The starting design is a 121-residue nanobody modelled against a DUF4351 domain-containing protein from Actinomycetes.

Target sequence: MSTVPPKYTGPFLGKAFREGFKEGFKEGFKKGQARALVAFLEARGLEVSERVRERITGCDDLDLLARWIRRAVTVESSEQLFG

Starting nanobody: QVQLQESGGGLVQPGGSLRLSCAASGRLFSVISASWFRQAPGKEREFVAVANIVLGFTFYADSVQGRFTVSRDDAKNTVYLQMNSLKPEDTAVYYCAILDLDPSRKTNVYWGQGTQVTVSS

The two are predicted to dock like this:
């Protein structure tokens, strides 16, 4: 398990920190954002099928997940996130 | 360069409360969410809470639901975690993280250095 990352004040070490620390935090970070998105769709009263849930929670691309988050405000069905 | 600074950690007795702050400095463009994570010694990092600014929605890990509240002060560019009814298993280093969307539509995740929370009698 990684320890608490050291304080960093420069751009190069900041990139190394993200890359070296990123494996554990990236996994948990994506899962947290994805679970929140699913919970939000359910709170809107939209049906979230098992297939839609798996696609959201299995997403490995933060850029795509961010796009779905932005769409979630206005979609009329959870499937419209993907289209 | 964006930097996040957590504060408010410390030693507290079981059943007590703490309020963590996470202040952001530097150039953020379009913040999607601000989140809290924690890591206890010998354990994997764990999602705690998120305030999703785009959704206007907060979400919590099951282990903290009903005890922790995430909030935000837009004017101060600061995120808070109010922790009530603390338990020894809440002992960990707490980190904040911000998901930002830059002008090129790329996501960037920034995180702080962490603040220690110890719940012990």
């Amino acid at each position: 398990m990684s320890t608490v990352p050291p304080k960093y004040t420069g751009p190069f070490l900041g990139k190394a920190f993200r890359e070296g620390f990123k494996e554990g935090f990236k996994e948990g970070f994506k899962k947290g954002q994805a679970r929140a998105l699913v919970a939000f769709l359910e709170a809107r009263g939209l049906e979230v099928s098992e297939r839609v849930r798996e696609r959201i929670t299995g997403c490995d691309d933060l850029d795509l997940l961010a796009r779905w988050i932005r769409r979630a405000v206005t979609v009329e069905s959870s499937e419209q996130l993907f289209g | 360069q964006v930097q996040l600074q957590e504060s408010g950690g410390g030693l507290v007795q079981p059943g007590g409360s703490l309020r963590l702050s996470c202040a952001a400095s530097g150039r953020l463009f379009s913040v999607i969410s601000a989140s809290w994570f924690r890591q206890a010694p010998g354990k994997e990092r764990e999602f705690v809470a998120v305030a999703n600014i785009v959704l206007g929605f907060t979400f919590y890990a099951d282990s903290v639901q009903g005890r922790f509240t995430v909030s935000r002060d837009d004017a101060k560019n600061t995120v808070y975690l109010q922790m009530n009814s603390l338990k020894p298993e809440d002992t960990a280093v707490y980190y904040c993280a911000i998901l930002d969307l830059d002008p090129s539509r790329k996501t960037n995740v920034y995180w702080g250095q962490g603040t220690q929370v110890t719940v012990s009698s």

Numbering runs sequentially along each chain, without an antibody scheme. All structures and binding effects here are computed estimates that no experiment has tested.

The nanobody lies along the target's helices. Framework residues Phe37, Arg45, Tyr95 and Trp111 cover an aromatic stretch formed by the target's Phe21, Phe25 and Phe29. CDR1's Ser33 and Ser35 hydrogen-bond to target Gln33, CDR2 rests against target Ala36, Ala39, Phe40 and Ile69, and CDR3 reaches target Leu62, Asp63 and Arg70. This design is the current lead at the outset, and every mutation is made in the binder.

## Variant 1

Predicted binding verdict, Ser33→Tyr, Leu55→Ile, Leu99→Phe and Leu101→Phe in the binder: greatly worsened. No reliable binding arrangement emerges, so only the old contacts can guide us. Ser33 hydrogen-bonds to target Gln33, while leucines 55, 99 and 101 touch the target's Phe40 and Ile69, Phe29, and Arg70, respectively. Three new rings may crowd the interface, but no single mutation can be blamed.

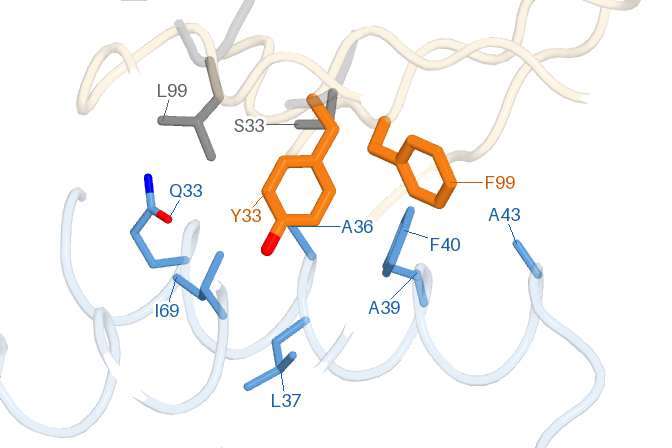
Ser33→Tyr and Leu99→Phe with target Gln33, Ala36, Phe40 and Ile69, showing old side chains in gray, new ones in orange and target residues in blue. Dashes in these pictures mark polar contacts in a single prediction; the description keeps to bonds found in a majority of the models.

## Variant 2

If Ile32→Leu, Val54→Ile, Lys106→Gly and Thr107→Pro are introduced, binding is predicted to weaken sharply. The complex cannot be modelled with confidence. The first two mutations reshape hydrophobic side chains beside target Ile69. The others remove groups that hold target Asp63: glycine cannot make lysine's salt bridge, and proline has neither threonine's hydroxyl nor a backbone NH. Those losses plausibly contribute.

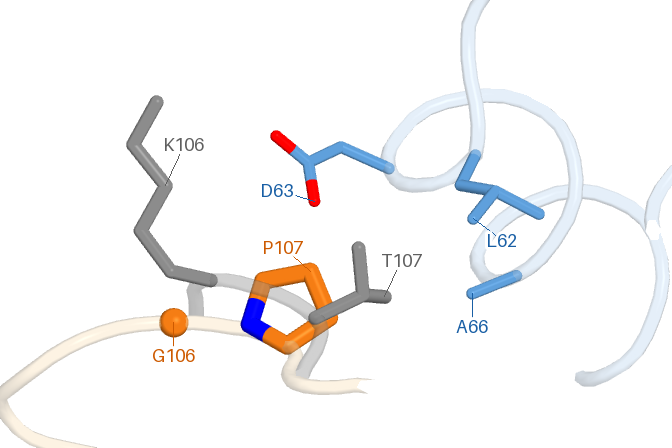
Thr107→Pro and Lys106→Gly, laid onto the earlier design's pose, with target Leu62, Asp63 and Ala66.

## Variant 3

With Leu55→Ile and Thr107→Phe, interaction with the target is expected to be strongly disfavoured. The binder's placement is uncertain. Isoleucine keeps position 55 hydrophobic beside target Phe40 and Ile69. Phenylalanine is the more drastic change, putting a large ring where a small polar residue hydrogen-bonds to target Asp63, and so seems the likelier problem.

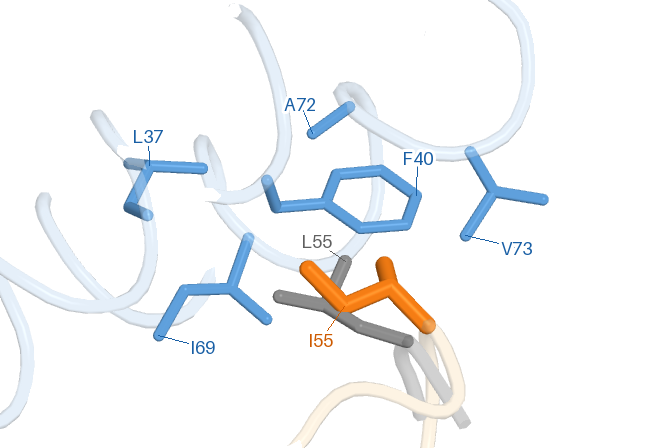
Leu55→Ile, laid onto the earlier design's pose, with target Leu37, Phe40, Ile69 and Val73.

## Variant 4

As far as predicted binding goes, the combination of Val54→Ile, Leu55→Ile, Leu101→Glu and Thr107→Pro is detrimental. The binder settles in a shifted position. Both CDR2 residues lose target Ile69, although Ile55 picks up target Val73. Glu101 forms a salt bridge with target Arg70, but Pro107 only leans against target Leu62 and Asp63, without threonine's hydrogen bonds. The losses apparently outweigh the new charge pair.

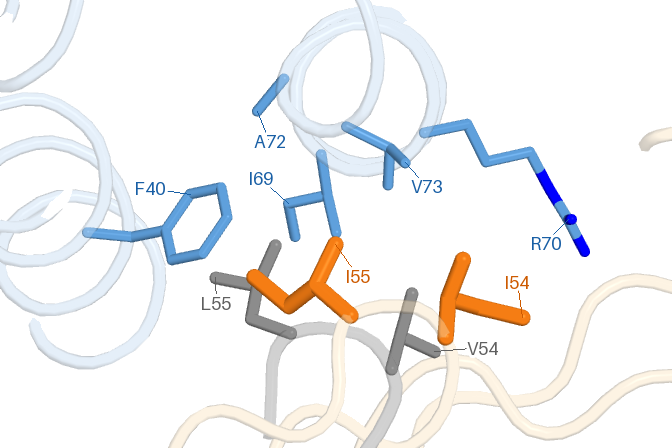
Leu55→Ile and Val54→Ile with target Phe40, Ile69, Arg70 and Val73.

## Variant 5

When you put Ser35→Gln and Leu101→Phe into the binder, predicted affinity falls. The model offers no trustworthy complex. Glutamine can still hydrogen-bond, but it may be too long to meet target Gln33 as Ser35 does. Phenylalanine also adds bulk beside target Arg70, and the two effects cannot be separated.

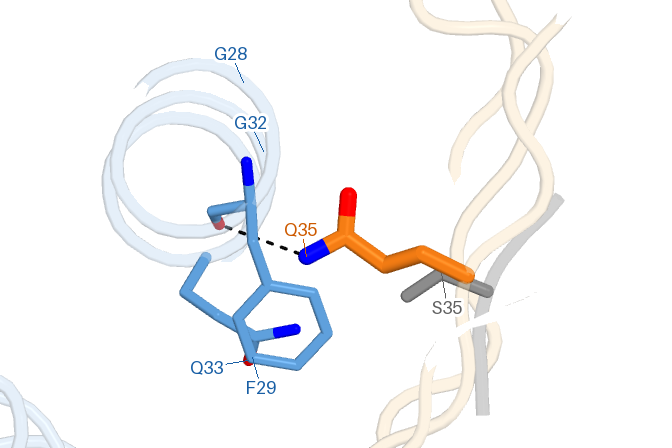
Ser35→Gln with target Gly28, Phe29, Gly32 and Gln33.

## Variant 6

Computed binding verdict, Ile32→Pro and Leu99→Ile: much worsened. How this variant would sit is unresolved. In the current lead, Ile32 touches target Ala66 and Ile69, and Leu99 touches target Phe29. Proline could distort CDR1 right beside the hydrogen-bonding Ser33, while isoleucine's branch near the backbone may fit less well at 99.

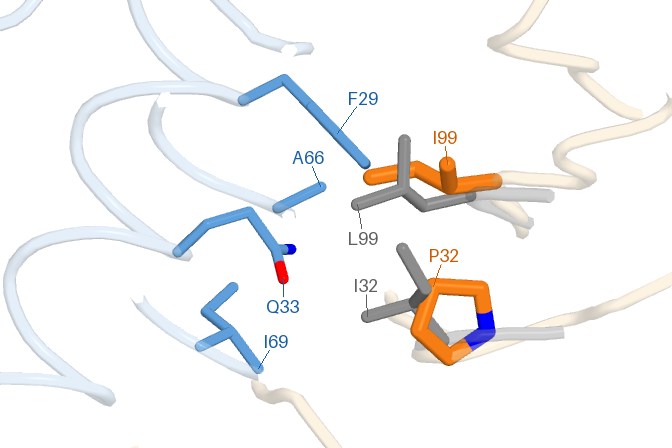
Leu99→Ile and Ile32→Pro, laid onto the earlier design's pose, with target Phe29, Gln33, Ala66 and Ile69.

## Variant 7

If Asn52→Leu, Leu55→Ile, Arg105→Gly and Val109→Ala are introduced, binding is predicted to improve. Asn52 only grazes the target, whereas Leu52 sits against target Ala36 and Ile69, a nonpolar surface suited to a hydrocarbon side chain. Ile55 keeps target Phe40 and Ile69 and adds Val73. Position 105 stays marginal, and the smaller Ala109 still reaches target Phe29.

A fuller hydrophobic patch under CDR2 is a reasonable explanation, even though Val54 loses target Ile69. Ile55 also appears in three losing variants, so its company evidently matters. All four mutations carry forward as the current lead.

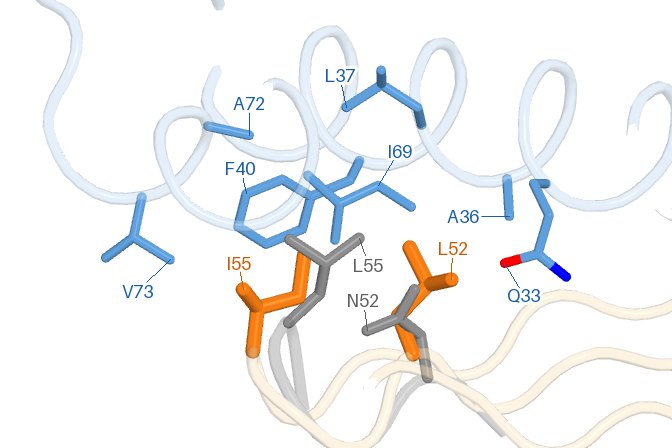
Leu55→Ile and Asn52→Leu with target Ala36, Phe40, Ile69 and Val73.

## Variant 8

Under Leu52→Phe, Ala97→Ile, Ile98→Phe and Thr107→Lys, the modelled interaction is heavily disfavoured. No dependable structure of the complex results. Every mutation adds size, including at Leu52, already against target Ala36 and Ile69, and Ala97, against target Phe25 and Phe29. Crowding is plausible, and any attraction between Lys107 and target Asp63 is not enough to rescue the set.

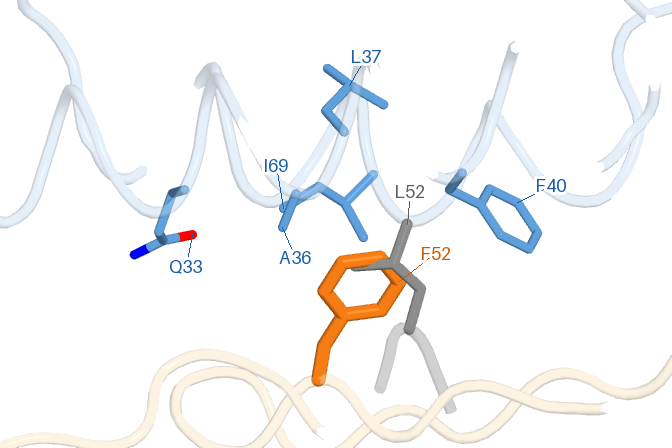
Leu52→Phe with target Gln33, Ala36, Phe40 and Ile69.

## Variant 9

For predicted binding, Ser33→Asn, Leu52→Phe, Ile55→Leu and Gly105→Arg are together highly detrimental. The model cannot place this binder convincingly. Two mutations simply restore starting residues, so suspicion falls more on the others. Asparagine lengthens the partner of target Gln33, and phenylalanine again enlarges the residue facing target Ala36 and Ile69.

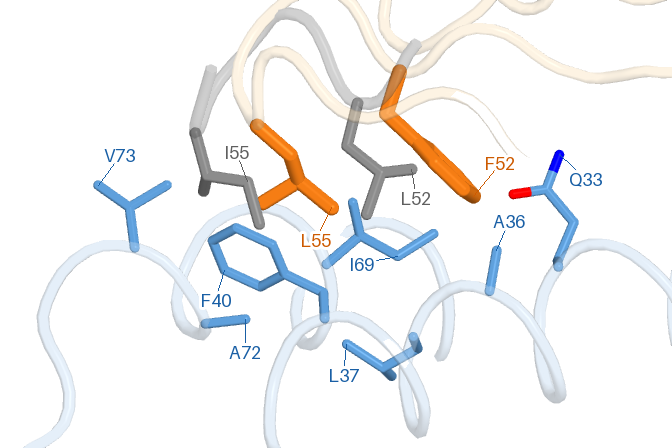
Leu52→Phe and Ile55→Leu with target Ala36, Phe40, Ile69 and Val73.

## Variant 10

When you put Ser35→Glu and Phe57→Gly into the binder, expected affinity falls steeply. The docking is too uncertain to read. Glutamate brings length and charge to a site where serine touches target Phe29 and hydrogen-bonds to Gln33. Glycine removes the ring covering target Ala39 and Phe40. Either change could be costly.

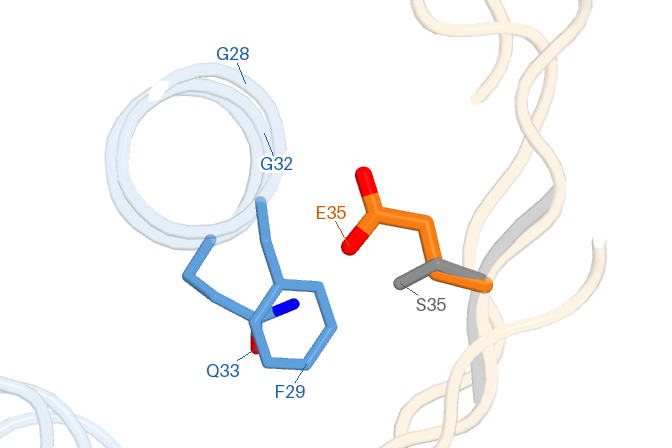
Ser35→Glu, laid onto the earlier design's pose, with target Gly28, Phe29, Gly32 and Gln33.

## Variant 11

Predicted binding verdict, Leu101→Glu and Thr107→Ala: improved. Glu101 replaces a nonpolar contact with a salt bridge to target Arg70, and the binder's Ser30 now hydrogen-bonds to that arginine too. Ala107 gives up the side-chain hydrogen bond to target Asp63 but keeps the backbone one and touches target Leu62. The binder's Val50 also settles against target Gly32 and Ala36.

Compare variant 4, which has the same salt bridge but proline at 107. The backbone bond may be part of the difference, though other residues differ too. Both mutations join the current lead.

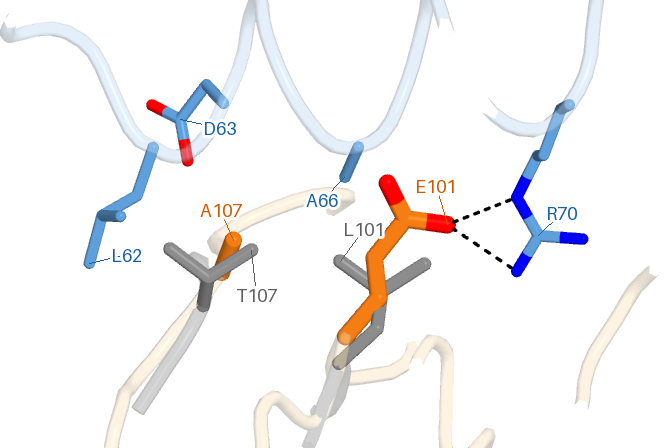
Thr107→Ala and Leu101→Glu with target Leu62, Asp63, Ala66 and Arg70.

## Variant 12

If Ser33→Thr and Leu99→Phe are introduced, binding is expected to weaken greatly. Thr33 keeps the hydrogen bond to target Gln33, and Phe99 extends beyond target Phe29 and Leu62 to Leu65, Ala66 and Ile69. In CDR2, Val50 loses target Gly32 and Val54 loses target Arg70, while Phe57 gains target Ala43. These contacts do not explain so large a drop, a reminder that touching more residues need not mean fitting better.

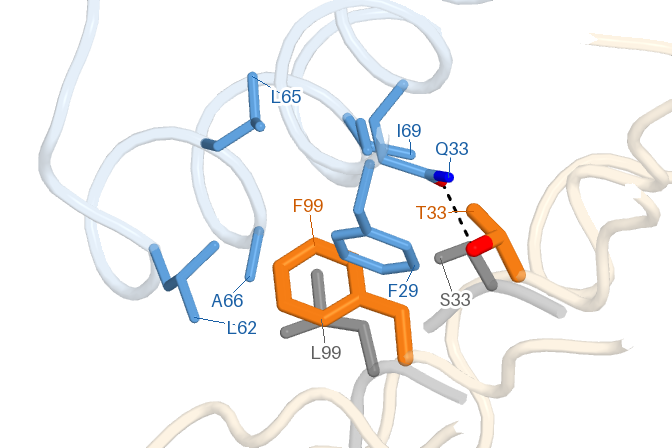
Leu99→Phe and Ser33→Thr with target Phe29, Gln33, Leu62, Leu65 and Ile69.

## Variant 13

Under Gly105→Tyr and Ala107→Val, the predicted interaction is disfavoured. Tyr105 hardly engages target Asp63, just like the glycine it replaces. Val107 keeps the backbone hydrogen bond and presses against that aspartate. Farther away, Ile32 loses target Ile69 and Val50 loses target Gly32 and Ala36, despite some framework gains. The added bulk in CDR3 may nudge the binder off these sites.

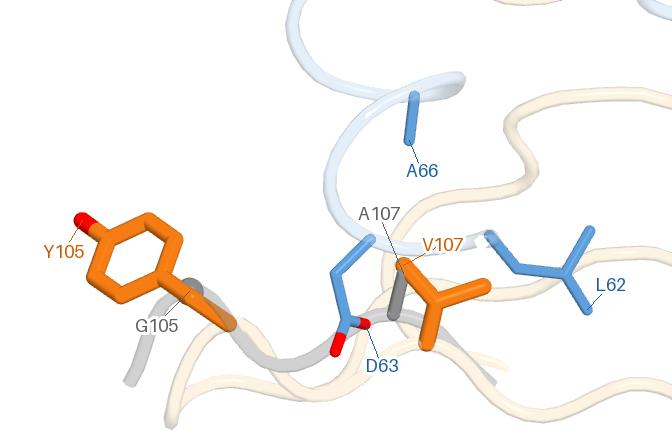
Ala107→Val and Gly105→Tyr with target Leu62, Asp63 and Ala66.

## Variant 14

As far as modelled binding goes, Ile32→Val with Val50→Arg is severely detrimental. The shorter Val32 no longer reaches target Arg70, and Arg50 loses target Ala36. Ser35's hydrogen bond to target Gln33 disappears, as do Phe59's contacts with target Arg35 and Ala39. A long, charged side chain probably suits the close approach to target Gly32 poorly, although it is not tested alone.

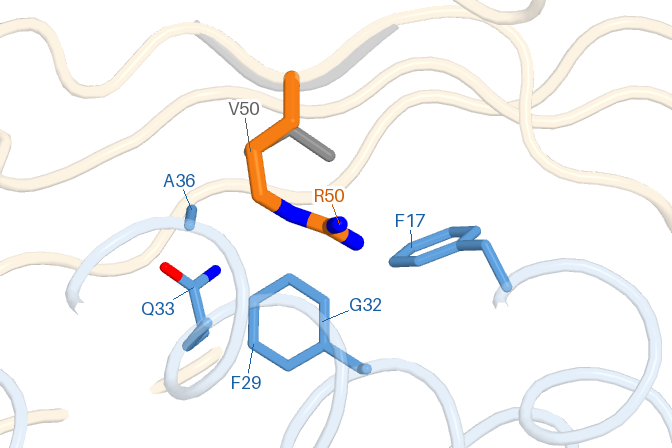
Val50→Arg, with the old binder laid onto the new pose, beside target Phe29, Gly32, Gln33 and Ala36.

## Variant 15

When you put Ser33→Trp and Leu52→Phe into the binder, computed affinity drops sharply. The binder docks in a different way. Trp33 leaves target Gln33, hydrogen-bonds to the backbone of target Ala36 and lies along target Ala39, Phe40 and Ala43. Phe52 trades target Ala36 for Phe40. The two rings seem unable to fit the previous arrangement, and their new contacts do not compensate.

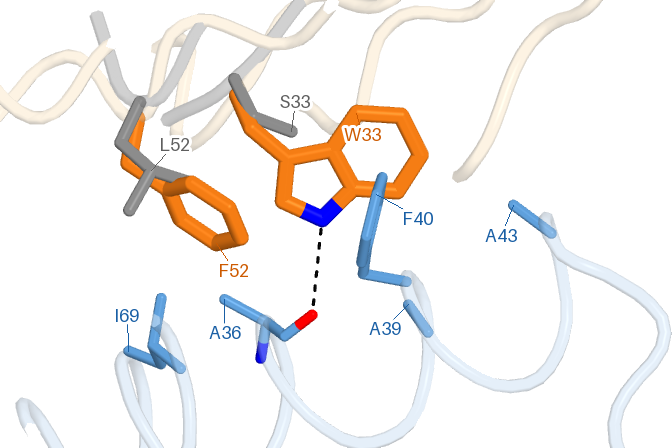
Ser33→Trp and Leu52→Phe, with the old binder laid onto the new pose, beside target Ala36, Ala39, Phe40 and Ile69.

## Variant 16

Expected binding verdict, Phe59→Tyr and Leu99→Glu: worsened. Tyr59 preserves the contacts with target Arg35, Ala36 and Ala39. Glu99 loses target Leu62 and hydrogen-bonds to target Gln33, while Ser35's bond to that glutamine vanishes. One hydrogen bond is thus exchanged for another, with a charge now beside target Phe29, which is probably the costlier part of this pair.

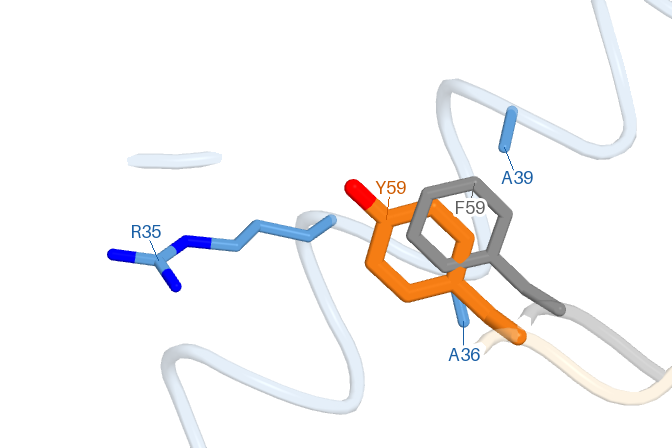
Phe59→Tyr with target Arg35, Ala36 and Ala39.

## Variant 17

If Phe59→Ile and Lys106→Ser are introduced, binding is predicted to improve. Ile59 keeps target Arg35 and Ala36 but lets go of Ala39. Ser106 gives up the salt bridge with target Asp63 and hydrogen-bonds to target Lys7 instead. Ala107's backbone also bonds to that lysine, and the binder's Gln1 meets target Thr9.

Removing a positive charge may make it easier for the target's N-terminal loop, with its own lysine, to lie alongside CDR3. The gain belongs to the pair, and both mutations enter the current lead.

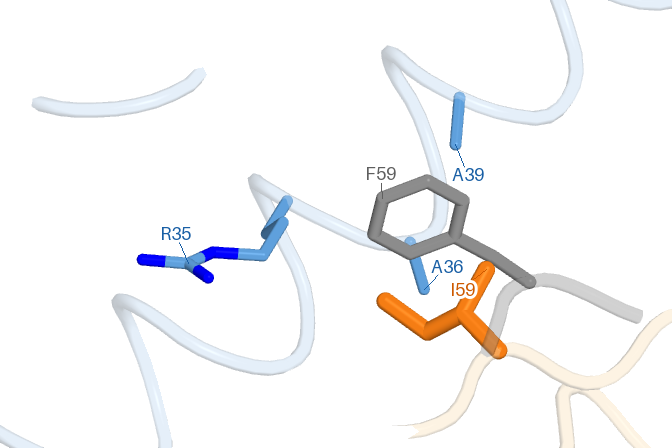
Phe59→Ile with target Arg35, Ala36 and Ala39.

## Variant 18

Under Ser33→Arg and Ile55→Phe, the interaction is predicted to be strongly disfavoured. The model finds no convincing fit. Arginine replaces the compact partner of target Gln33 with a long, charged one, and phenylalanine enlarges a residue nestled among target Phe40, Ile69 and Val73. Both could overfill their sites.

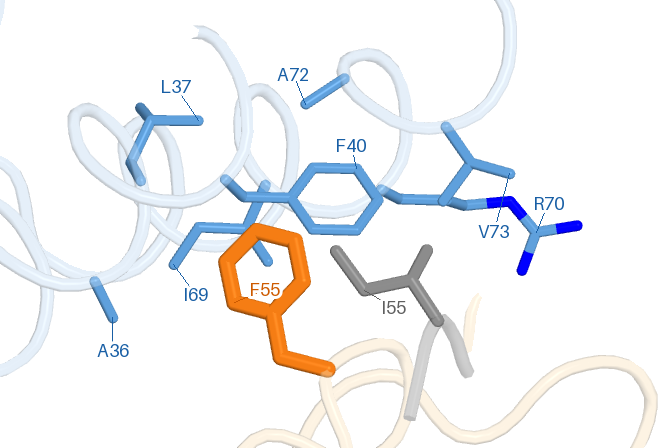
Ile55→Phe with target Phe40, Ile69, Arg70 and Val73.

## Variant 19

For expected binding, Ser30→Leu with Ile32→Ser is very detrimental. Leu30 cannot make serine's hydrogen bond to target Arg70 and only brushes it. Ser32 scarcely reaches target Ala66 and Ile69, which isoleucine covers. The pair appears to put each kind of chemistry where the other is needed: nonpolar beside a charge, and polar against a hydrophobic patch.

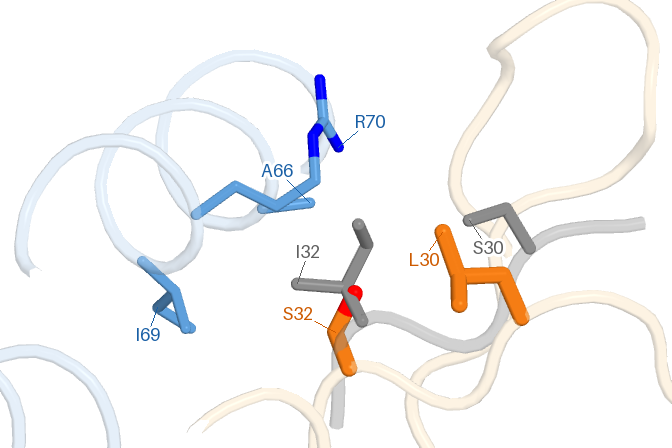
Ile32→Ser and Ser30→Leu with target Ala66, Ile69 and Arg70.

## What the target asks of a binder

The best design overall is variant 17, with a confidently modelled interface and far better predicted binding than the start. It carries Asn52→Leu, Leu55→Ile, Phe59→Ile, Leu101→Glu, Arg105→Gly, Lys106→Ser, Thr107→Ala and Val109→Ala.

Final nanobody: QVQLQESGGGLVQPGGSLRLSCAASGRLFSVISASWFRQAPGKEREFVAVALIVIGFTIYADSVQGRFTVSRDDAKNTVYLQMNSLKPEDTAVYYCAILDEDPSGSANAYWGQGTQVTVSS

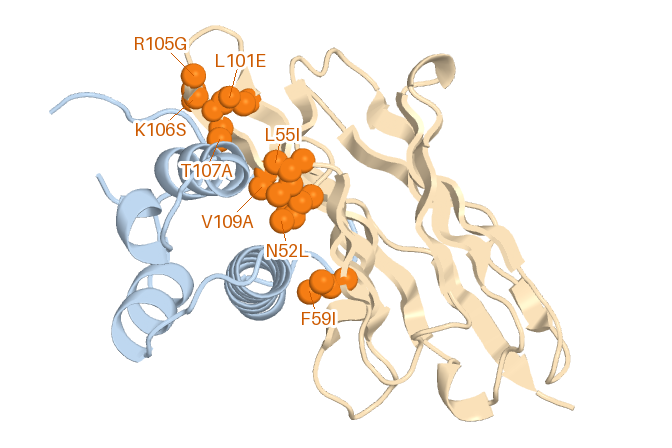
The whole final complex, with the target in pale blue, the binder in pale orange and the side chains that differ from the start as orange spheres.

Because mutations always come in groups, individual preferences remain inferences. The predictions favor medium-sized aliphatic residues at binder positions 32, 50, 52, 55, 59 and 99, facing the target's Phe29, Ala36, Phe40, Leu62, Ile69 and Val73. They retain Phe57 over target Ala39 and Phe40, and the framework's Phe37, Tyr95 and Trp111 around target Phe25.

The favored polar contacts are serines at 33 and 35 for target Gln33, and Ser30 and Glu101 for target Arg70. Small residues at 105, 106, 107 and 109 suit the end of CDR3. There, Ser106 bonds to target Lys7, the backbone of Ala107 bonds to target Lys7 and Asp63, and the backbones of Ala109 and Trp111 pair with the target's N-terminal loop.

The predictions argue against enlarging the serines at 33 and 35, adding aromatic rings at 52, 55 or 99, placing charges at 50 or 99, replacing Ile32, or putting proline or bulky residues at 107.